# Designing a minibinder against gamma-glutamylcyclotransferase

The target is gamma-glutamylcyclotransferase from Verrucomicrobiota.

Target sequence: MGEGIANTIYFAYGSNMCPEQMAARCPGGPALGRAELSDWRFLINTRTYATIEPSPGAVTHGVLWSLTLRHITELDRYEAVVEGMYHKTSLIVQKAGDPVEALVYIDSVCELGQPKPGYLQTILDGAANFALPTEYIADLARDWGEANATSGPRE

Starting binder: MRKRYYWSEEFKKLGKELAKNPPKSYEDVYKWLKKVVKALYKIEGKDFKIYEIANIATYLYFKQGKNGYFKFISQEEFNKIVKKAIKEVKKELK

This is the structural model for those sequences.
């Protein structure tokens, strides 16, 4: 049988941590559990969406998914890869201390912004569902919540 | 709020060099990785794990508009080259 193409491991750090959203976008793609990326920080950029960048001492937490090529085709559409918003790459994340190669979508726009309405809550719901560290979840809510907007689009 | 930046003119130059002369062999990757490792020791001054250096090298390639890993080598092979580059650079900096 010539079907030796394995699923791709995908690391989600933003709203695709949310199980309901991923069930809609990638039906039947199982979650593999939480993972982390050391020395990378989470941020919301001026496009109002999540990205990550290298940052000593920071840790980005997320969720691994096992996805088919069809799932990835759909994610590329949602991430506007053809339009040049998010770009695909591969990074080594840690799952329970073990290095795992994972597909990651990254936006090179790293100027700080604010999340669009509802976006942060979707991220927090996913983070809570997969039991990401409670201090990390608290930091996300504190740093990106509406009360802590330091550079908003109202300019 | 004070932000730390990995980025320096050295990293920008390394990224531009990569874009102009994409590696075509394991030796090309090794030479480029030695430059990356040297730059990291100058900027950070800490010991990095092999996969941390690999991730940063991939991000530098990404920032030049390239997609991730070098397709002609596996992640395991890339990590071995990173390990060799770290060992050699530490000898050169003694």
């Amino acid at each position: 049988m010539g079907e030796g193409i394995a699923n791709t491991i995908y690391f989600a750090y933003g709203s695709n941590m949310c199980p309901e959203q991923m069930a809609a976008r990638c039906p039947g793609g199982p979650a593999l559990g939480r993972a982390e990326l050391s020395d990378w920080r989470f941020l919301i950029n001026t496009r109002t969406y999540a990205t990550i960048e290298p940052s000593p001492g920071a840790v980005t937490h997320g969720v691994l998914w096992s996805l088919t090529l069809r799932h990835i085709t759909e994610l590329d559409r949602y991430e506007a890869v053809v339009e040049g918003m998010y770009h695909k790459t591969s990074l080594i994340v840690q799952k329970a201390g073990d290095p795992v190669e994972a597909l990651v979508y990254i936006d090179s726009v790293c100027e700080l912004g604010q999340p669009k309405p509802g976006y942060l809550q979707t991220i927090l719901d996913g983070a809570a569902n997969f039991a990401l560290p409670t201090e990390y979840i608290a930091d996300l809510a504190r740093d990106w919540g509406e009360a802590n907007a330091t550079s908003g689009p109202r300019e | 709020m004070r932000k730390r930046y990995y980025w320096s003119e050295e990293f920008k130059k390394l990224g531009k060099e990569l874009a102009k002369n994409p590696p075509k062999s394991y030796e090309d990757v090794y030479k480029w990785l030695k430059k990356v490792v040297k730059a990291l020791y100058k900027i950070e001054g800490k010991d990095f794990k092999i996969y941390e250096i690999a991730n940063i090298a991939t991000y530098l390639y990404f920032k030049q508009g390239k997609n991730g890993y070098f397709k002609f080598i596996s992640q395991e092979e890339f990590n071995k080259i990173v390990k060799k580059a770290i060992k050699e650079v530490k000898k050169e900096l003694k």

None of these binders has been made or tested, so every structure and binding effect is a prediction.

## Helix 4 and the N-terminal loop

The first candidate carries Q75→F, replacing a polar amide in the binder's helix 4 with an aromatic ring. The starting design is the incumbent, meaning the best so far, and it has no reliable placement on the target, so Q75 has no assignable partners. The short version for Q75→F: likely worse binding. The candidate is not reliably placed either, leaving the loss unexplained.

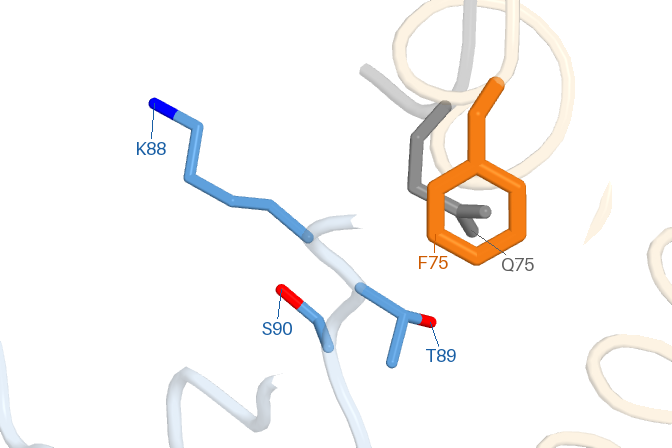
Q75→F near target K88, T89 and S90, with the old binder overlaid on the new pose, the old side chain gray, the new one orange and target residues blue. Here and below, any dashes link polar atoms that lie close in one sampled model; a bond that most other predictions lack is treated as absent in the text.

K3→W puts a bulky indole in place of a positively charged side chain, also without known partners, in the binder's N-terminal loop. Introduced into the binder, it gives a predicted affinity that is about the same. No definite binding mode emerges, and the mutation is not kept.

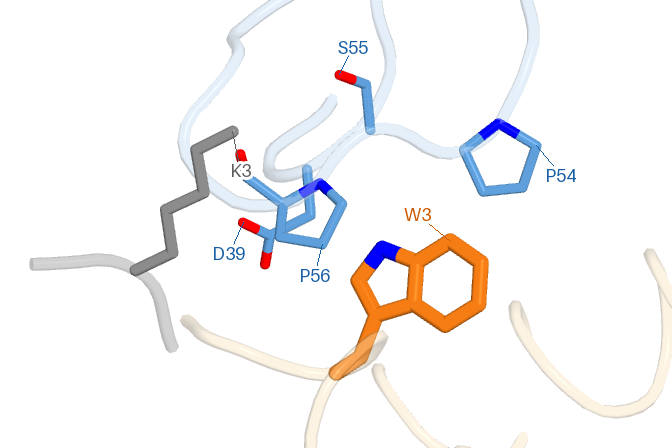
K3→W overlaid on the new pose, with target D39, P54, S55 and P56.

## Binder position 55 and the loop aromatics

Y51→L and N55→I together make the binder's helix 3 more aliphatic, at positions whose contacts are undefined. Judged against the incumbent, the pair confers diminished predicted binding. Docking remains uncertain, and the effects of the two mutations cannot be separated.

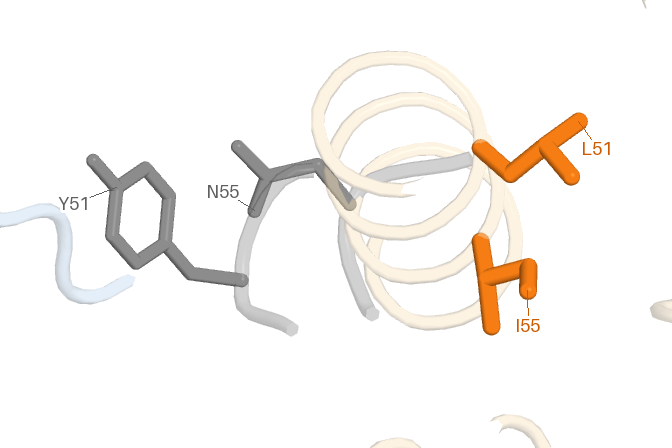
Y51→L and N55→I overlaid on the new pose, with no target residue near enough to draw.

Here N55→H is examined, exchanging the same helix 3 amide for an imidazole that can still form hydrogen bonds. Binding is predicted to be diminished by it. There are no trustworthy contacts to say why.

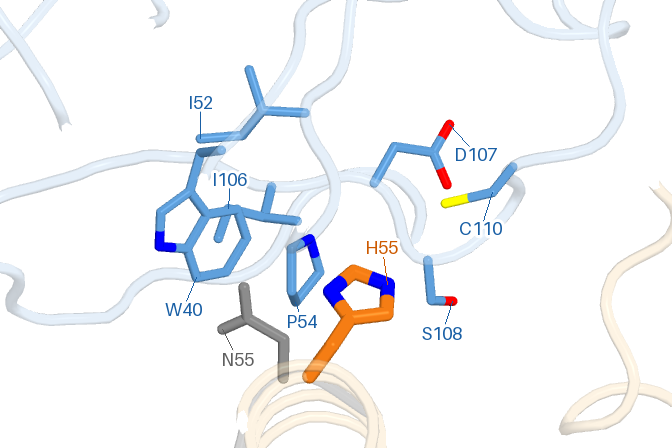
N55→H overlaid on the new pose, with target residues including W40, P54 and I106.

The next candidate removes a ring from the binder's loop with Y6→L and adds one to helix 3 with N55→W. Neither original residue has an established partner. This pair versus the incumbent: weaker, by prediction. The binder still finds no clear site, and neither mutation can be blamed alone.

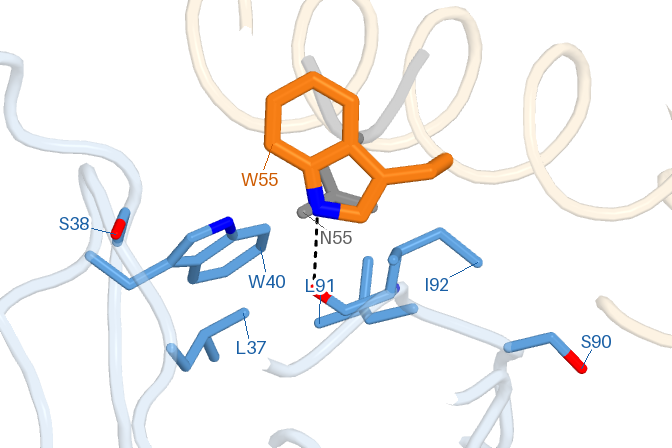
N55→W with target residues including W40, L91 and I92.

W7→L shrinks another aromatic residue of the binder's loop, its contacts likewise unknown, while keeping it hydrophobic. In short, binding is likely worse. The indole might support the binder's own structure, but the uncertain complex cannot settle that.

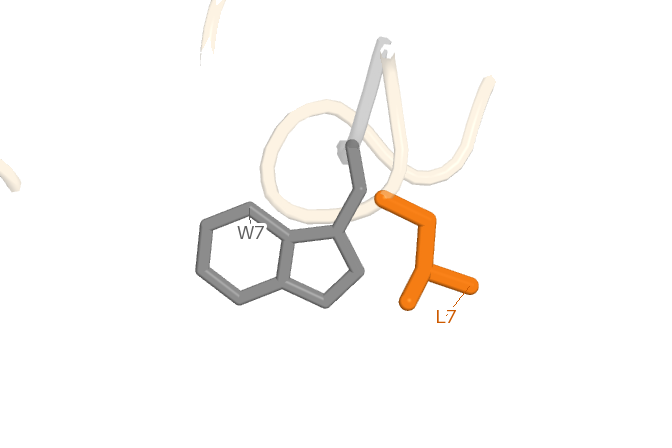
W7→L overlaid on the new pose, with no target residue within drawing range.

## Along helix 3 and beyond

E52→M and K63→Y replace two charged residues of the binder's helix 3 with uncharged, more hydrophobic ones. The incumbent is still the starting design, so neither has known contacts. Introduced together, they give a computed affinity that is compromised. The placement stays unresolved and offers no explanation.

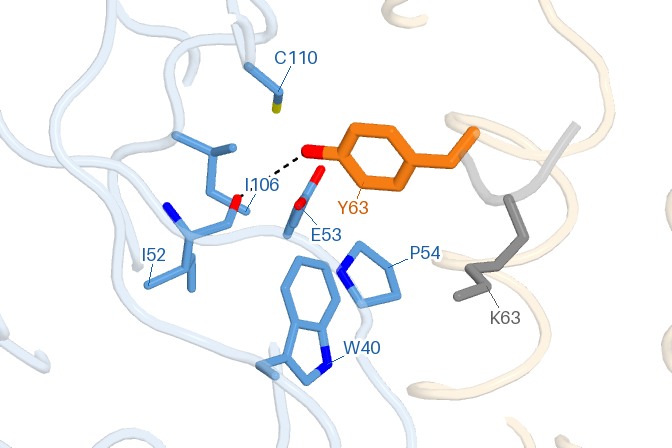
K63→Y overlaid on the new pose, with target residues including W40, P54 and I106.

Y59→R and F62→L remove two rings, of undetermined role, from the same helix and add a positive charge. Judged against the incumbent, they are expected to weaken binding. Losing aromatic surface could matter, although no dependable pose supports that inference.

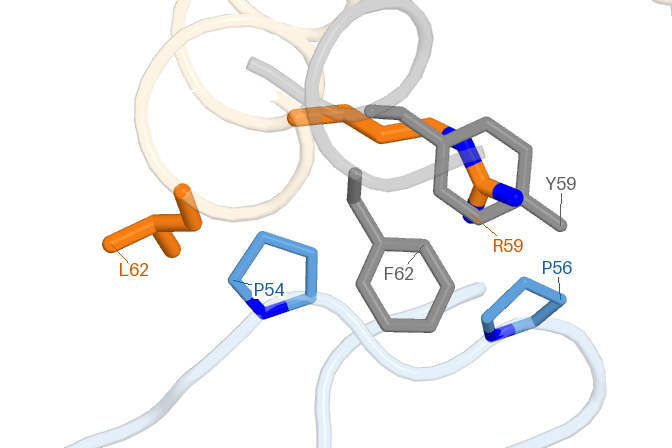
Y59→R and F62→L overlaid on the new pose, with target P54 and P56.

Here Y59→R is examined with F62→Y, which keeps the ring at binder position 62 and adds a hydroxyl. Modelled binding is again diminished, and the docking is still ambiguous. The shared arginine is a plausible cause of both losses, but it is never tried alone.

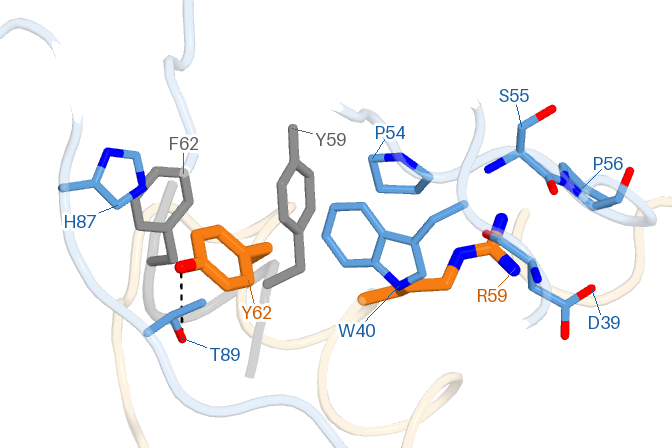
Y59→R and F62→Y with target residues including W40, P54, H87 and T89.

N55→L swaps the helix 3 asparagine, still without an assigned partner, for a nonpolar residue of similar size. Leucine versus the incumbent: weaker predicted binding. No contacts account for this, though every candidate that replaces N55, whether with I, H, W or L, has fared worse.

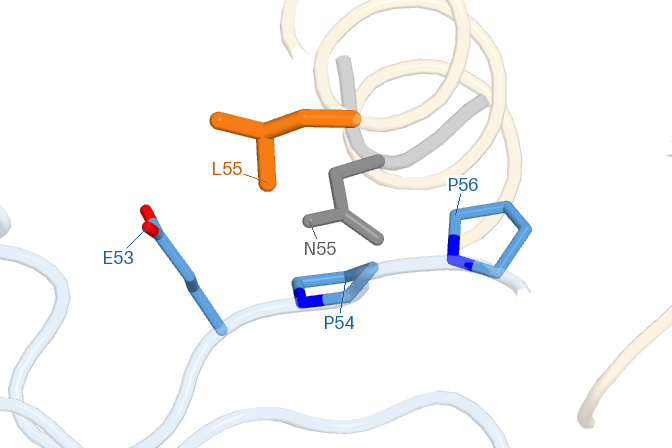
N55→L overlaid on the new pose, with target E53, P54 and P56.

Y6→W enlarges a ring in the binder's loop, while E52→S replaces an acid in helix 3 with a small hydroxyl side chain. Neither old residue has defined contacts. The short version for this pair: likely far better binding.

The binder now adopts a definite pose. Its W6 rests against target P54, and its S52 touches and hydrogen bonds to target D39. An indole offers a broad face to a proline ring, and serine can donate a hydrogen bond to an aspartate that glutamate would repel. Both are plausible contributions, but neither mutation is isolated. Both are carried forward in the new incumbent.

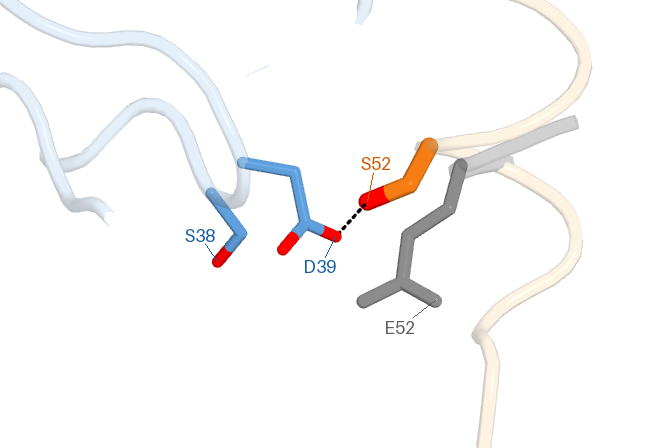
E52→S with target S38 and D39.

V82→Q lengthens a side chain in the binder's helix 4 and makes it polar. The valine has no persistent contact with the target. Introduced into the binder, glutamine gives a predicted affinity that is severely compromised. The definite pose disappears, perhaps because V82 helps pack the helices that present the binding surface.

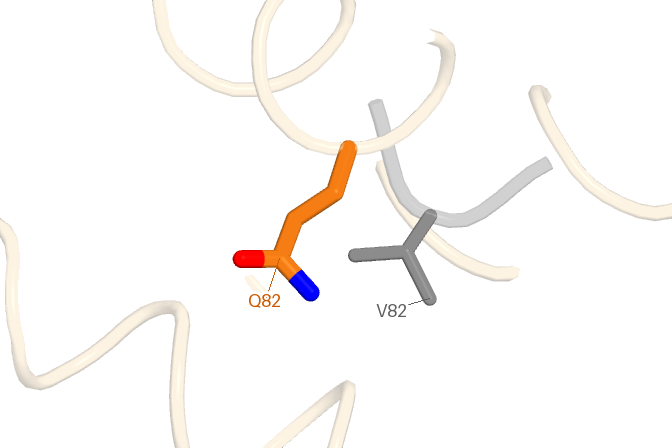
V82→Q, with no target residue close enough to show.

## The loop, helix 2 and binder position 59

Y5→F and Y59→F each remove a hydroxyl. In the incumbent, loop residue Y5 lies against target R41, L43 and E53, while Y59 in helix 3 meets target W40, P54 and I106. Judged against that design, the pair confers greatly diminished binding in the prediction. The binder can no longer be placed with confidence. At least one hydroxyl seems to matter, although neither shows a hydrogen bond to the target.

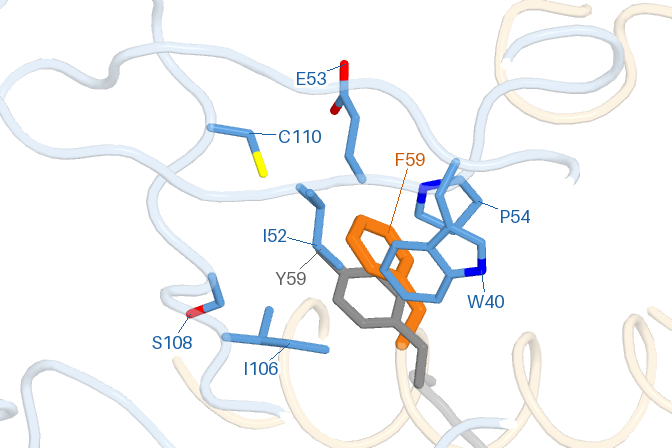
Y59→F with target residues including W40, P54 and I106.

Here K3→R is examined, preserving the charge of a binder loop residue that only grazes target R41 and S55. Predicted binding is diminished by it. The pose shifts, R3 lies against target E155, and binder W7 gains contact with target P54 and P56. These additions presumably fail to compensate for the altered fit, a reminder that new contacts need not make a better interface. K3 stays.

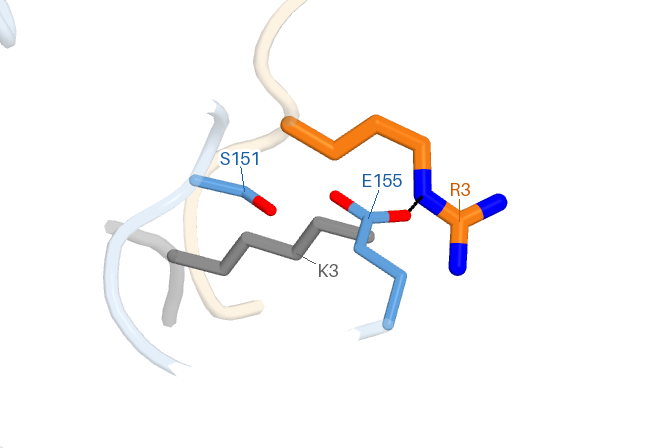
K3→R overlaid on the new pose, with target S151 and E155.

E44→L removes a negative charge from the binder's helix 2. The glutamate touches target P56 and sits close to the similarly charged target D39. Leucine versus the incumbent: stronger, as modelled.

L44 packs against both D39 and P56, and binder I56 gains a contact with target W40. The likely reason is that leucine relieves repulsion while supplying nonpolar surface for the proline, which may let helix 3 settle more closely. L44 joins W6 and S52 in the incumbent.

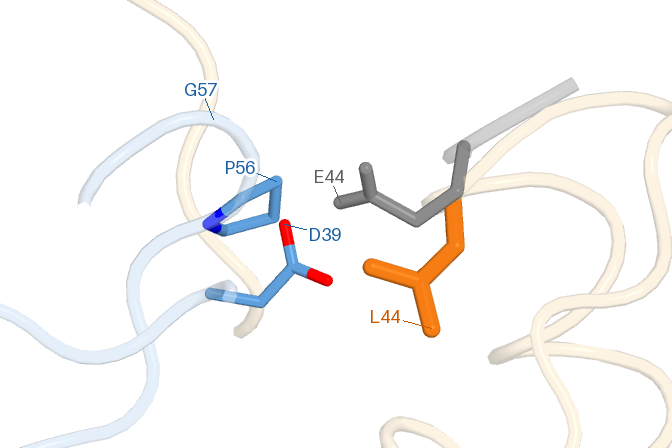
E44→L with target D39, P56 and G57.

Y59→F and V82→Q are now combined on this background. Binder Y59 covers target W40, P54 and I106, whereas V82 has no lasting target partner. In brief, binding is likely far worse.

F59 keeps the same partners and Q82 gains no steady ones, but the pose moves. Binder L44 loses target D39, and binder I56 loses target W40. Because V82→Q was very damaging alone, it could explain this result without any contribution from F59. Neither mutation is kept.

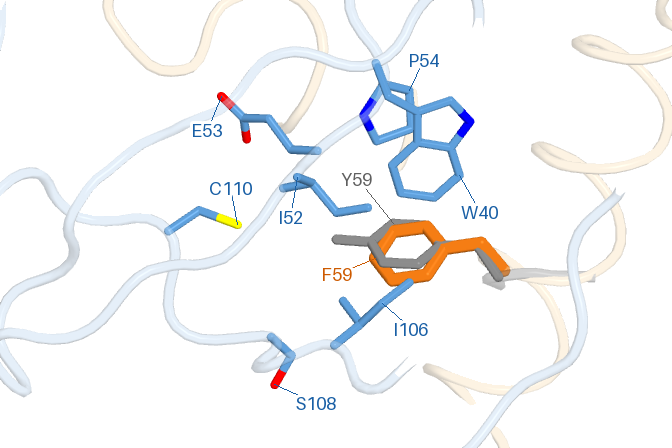
Y59→F with target residues including W40, P54, I106 and S108.

Y5→F is tried alone, at a loop position that in the current incumbent rests on target S55. Introduced into the binder, it gives an expected affinity that is essentially conserved. F5 makes no consistent target contact, so the S55 contact appears dispensable, and the incumbent stays. This points toward Y59→F as the cause of the loss when both tyrosines were changed, though only tentatively, since the background and the partners of Y5 differ.

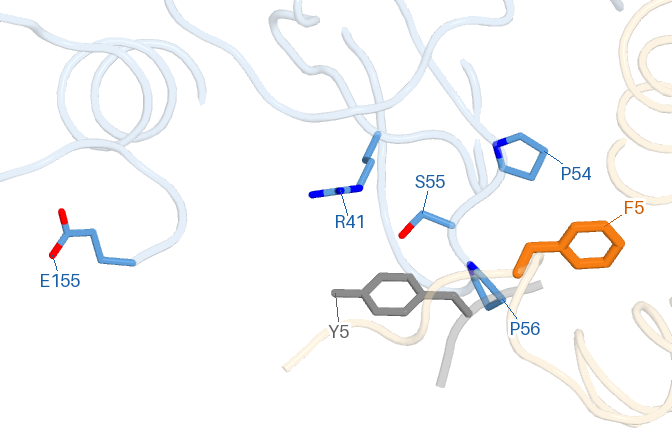
Y5→F with target R41, P54, S55, P56 and E155.

## The assembled interface

The best design overall carries Y6→W, E44→L and E52→S. It is predicted to bind far better than the start, with a confidently modelled interface.

Final binder: MRKRYWWSEEFKKLGKELAKNPPKSYEDVYKWLKKVVKALYKILGKDFKIYSIANIATYLYFKQGKNGYFKFISQEEFNKIVKKAIKEVKKELK

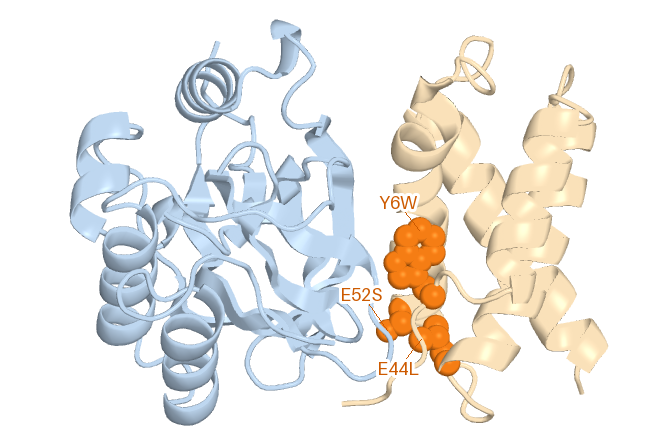
The final complex, with the target pale blue, the binder pale orange and the side chains that differ from the start as orange spheres.

Around target D39, the predictions favor a binder that avoids negative charge. A small hydrogen bond donor suits binder position 52, leucine at 44 reaches both D39 and target P56, and binder K49 supplies a salt bridge to D39.

The target's P54 and P56, with nearby W40 and I106, take aromatic and aliphatic side chains. Binder W6 covers both prolines and hydrogen bonds to the P54 backbone. Binder I43 meets P56, binder I56 and Y59 share W40 and P54, and Y59 extends to I106.

The rest of the site combines packing with polar contacts to the target's backbone. Binder F62 lies against target H87, T89, I106 and S108, and binder Y51 against target I92 and P99. Binder N55 touches target W40 and L91 and hydrogen bonds to the I92 backbone. Binder K63 bonds to the backbone of target S108, and binder Q75 to target T89 and the K88 backbone. These contacts argue for keeping polar groups at 55, 63 and 75, although replacements there were tried only before a pose emerged.

The predictions also favor retaining valine at binder position 82, lysine over arginine at 3 and, less certainly, tyrosine at 59, while position 5 tolerates phenylalanine. They disfavor acids facing target D39, hydrophobic replacements for binder N55 or Q75, and glutamine at 82, where the binder's own fold may need a nonpolar residue.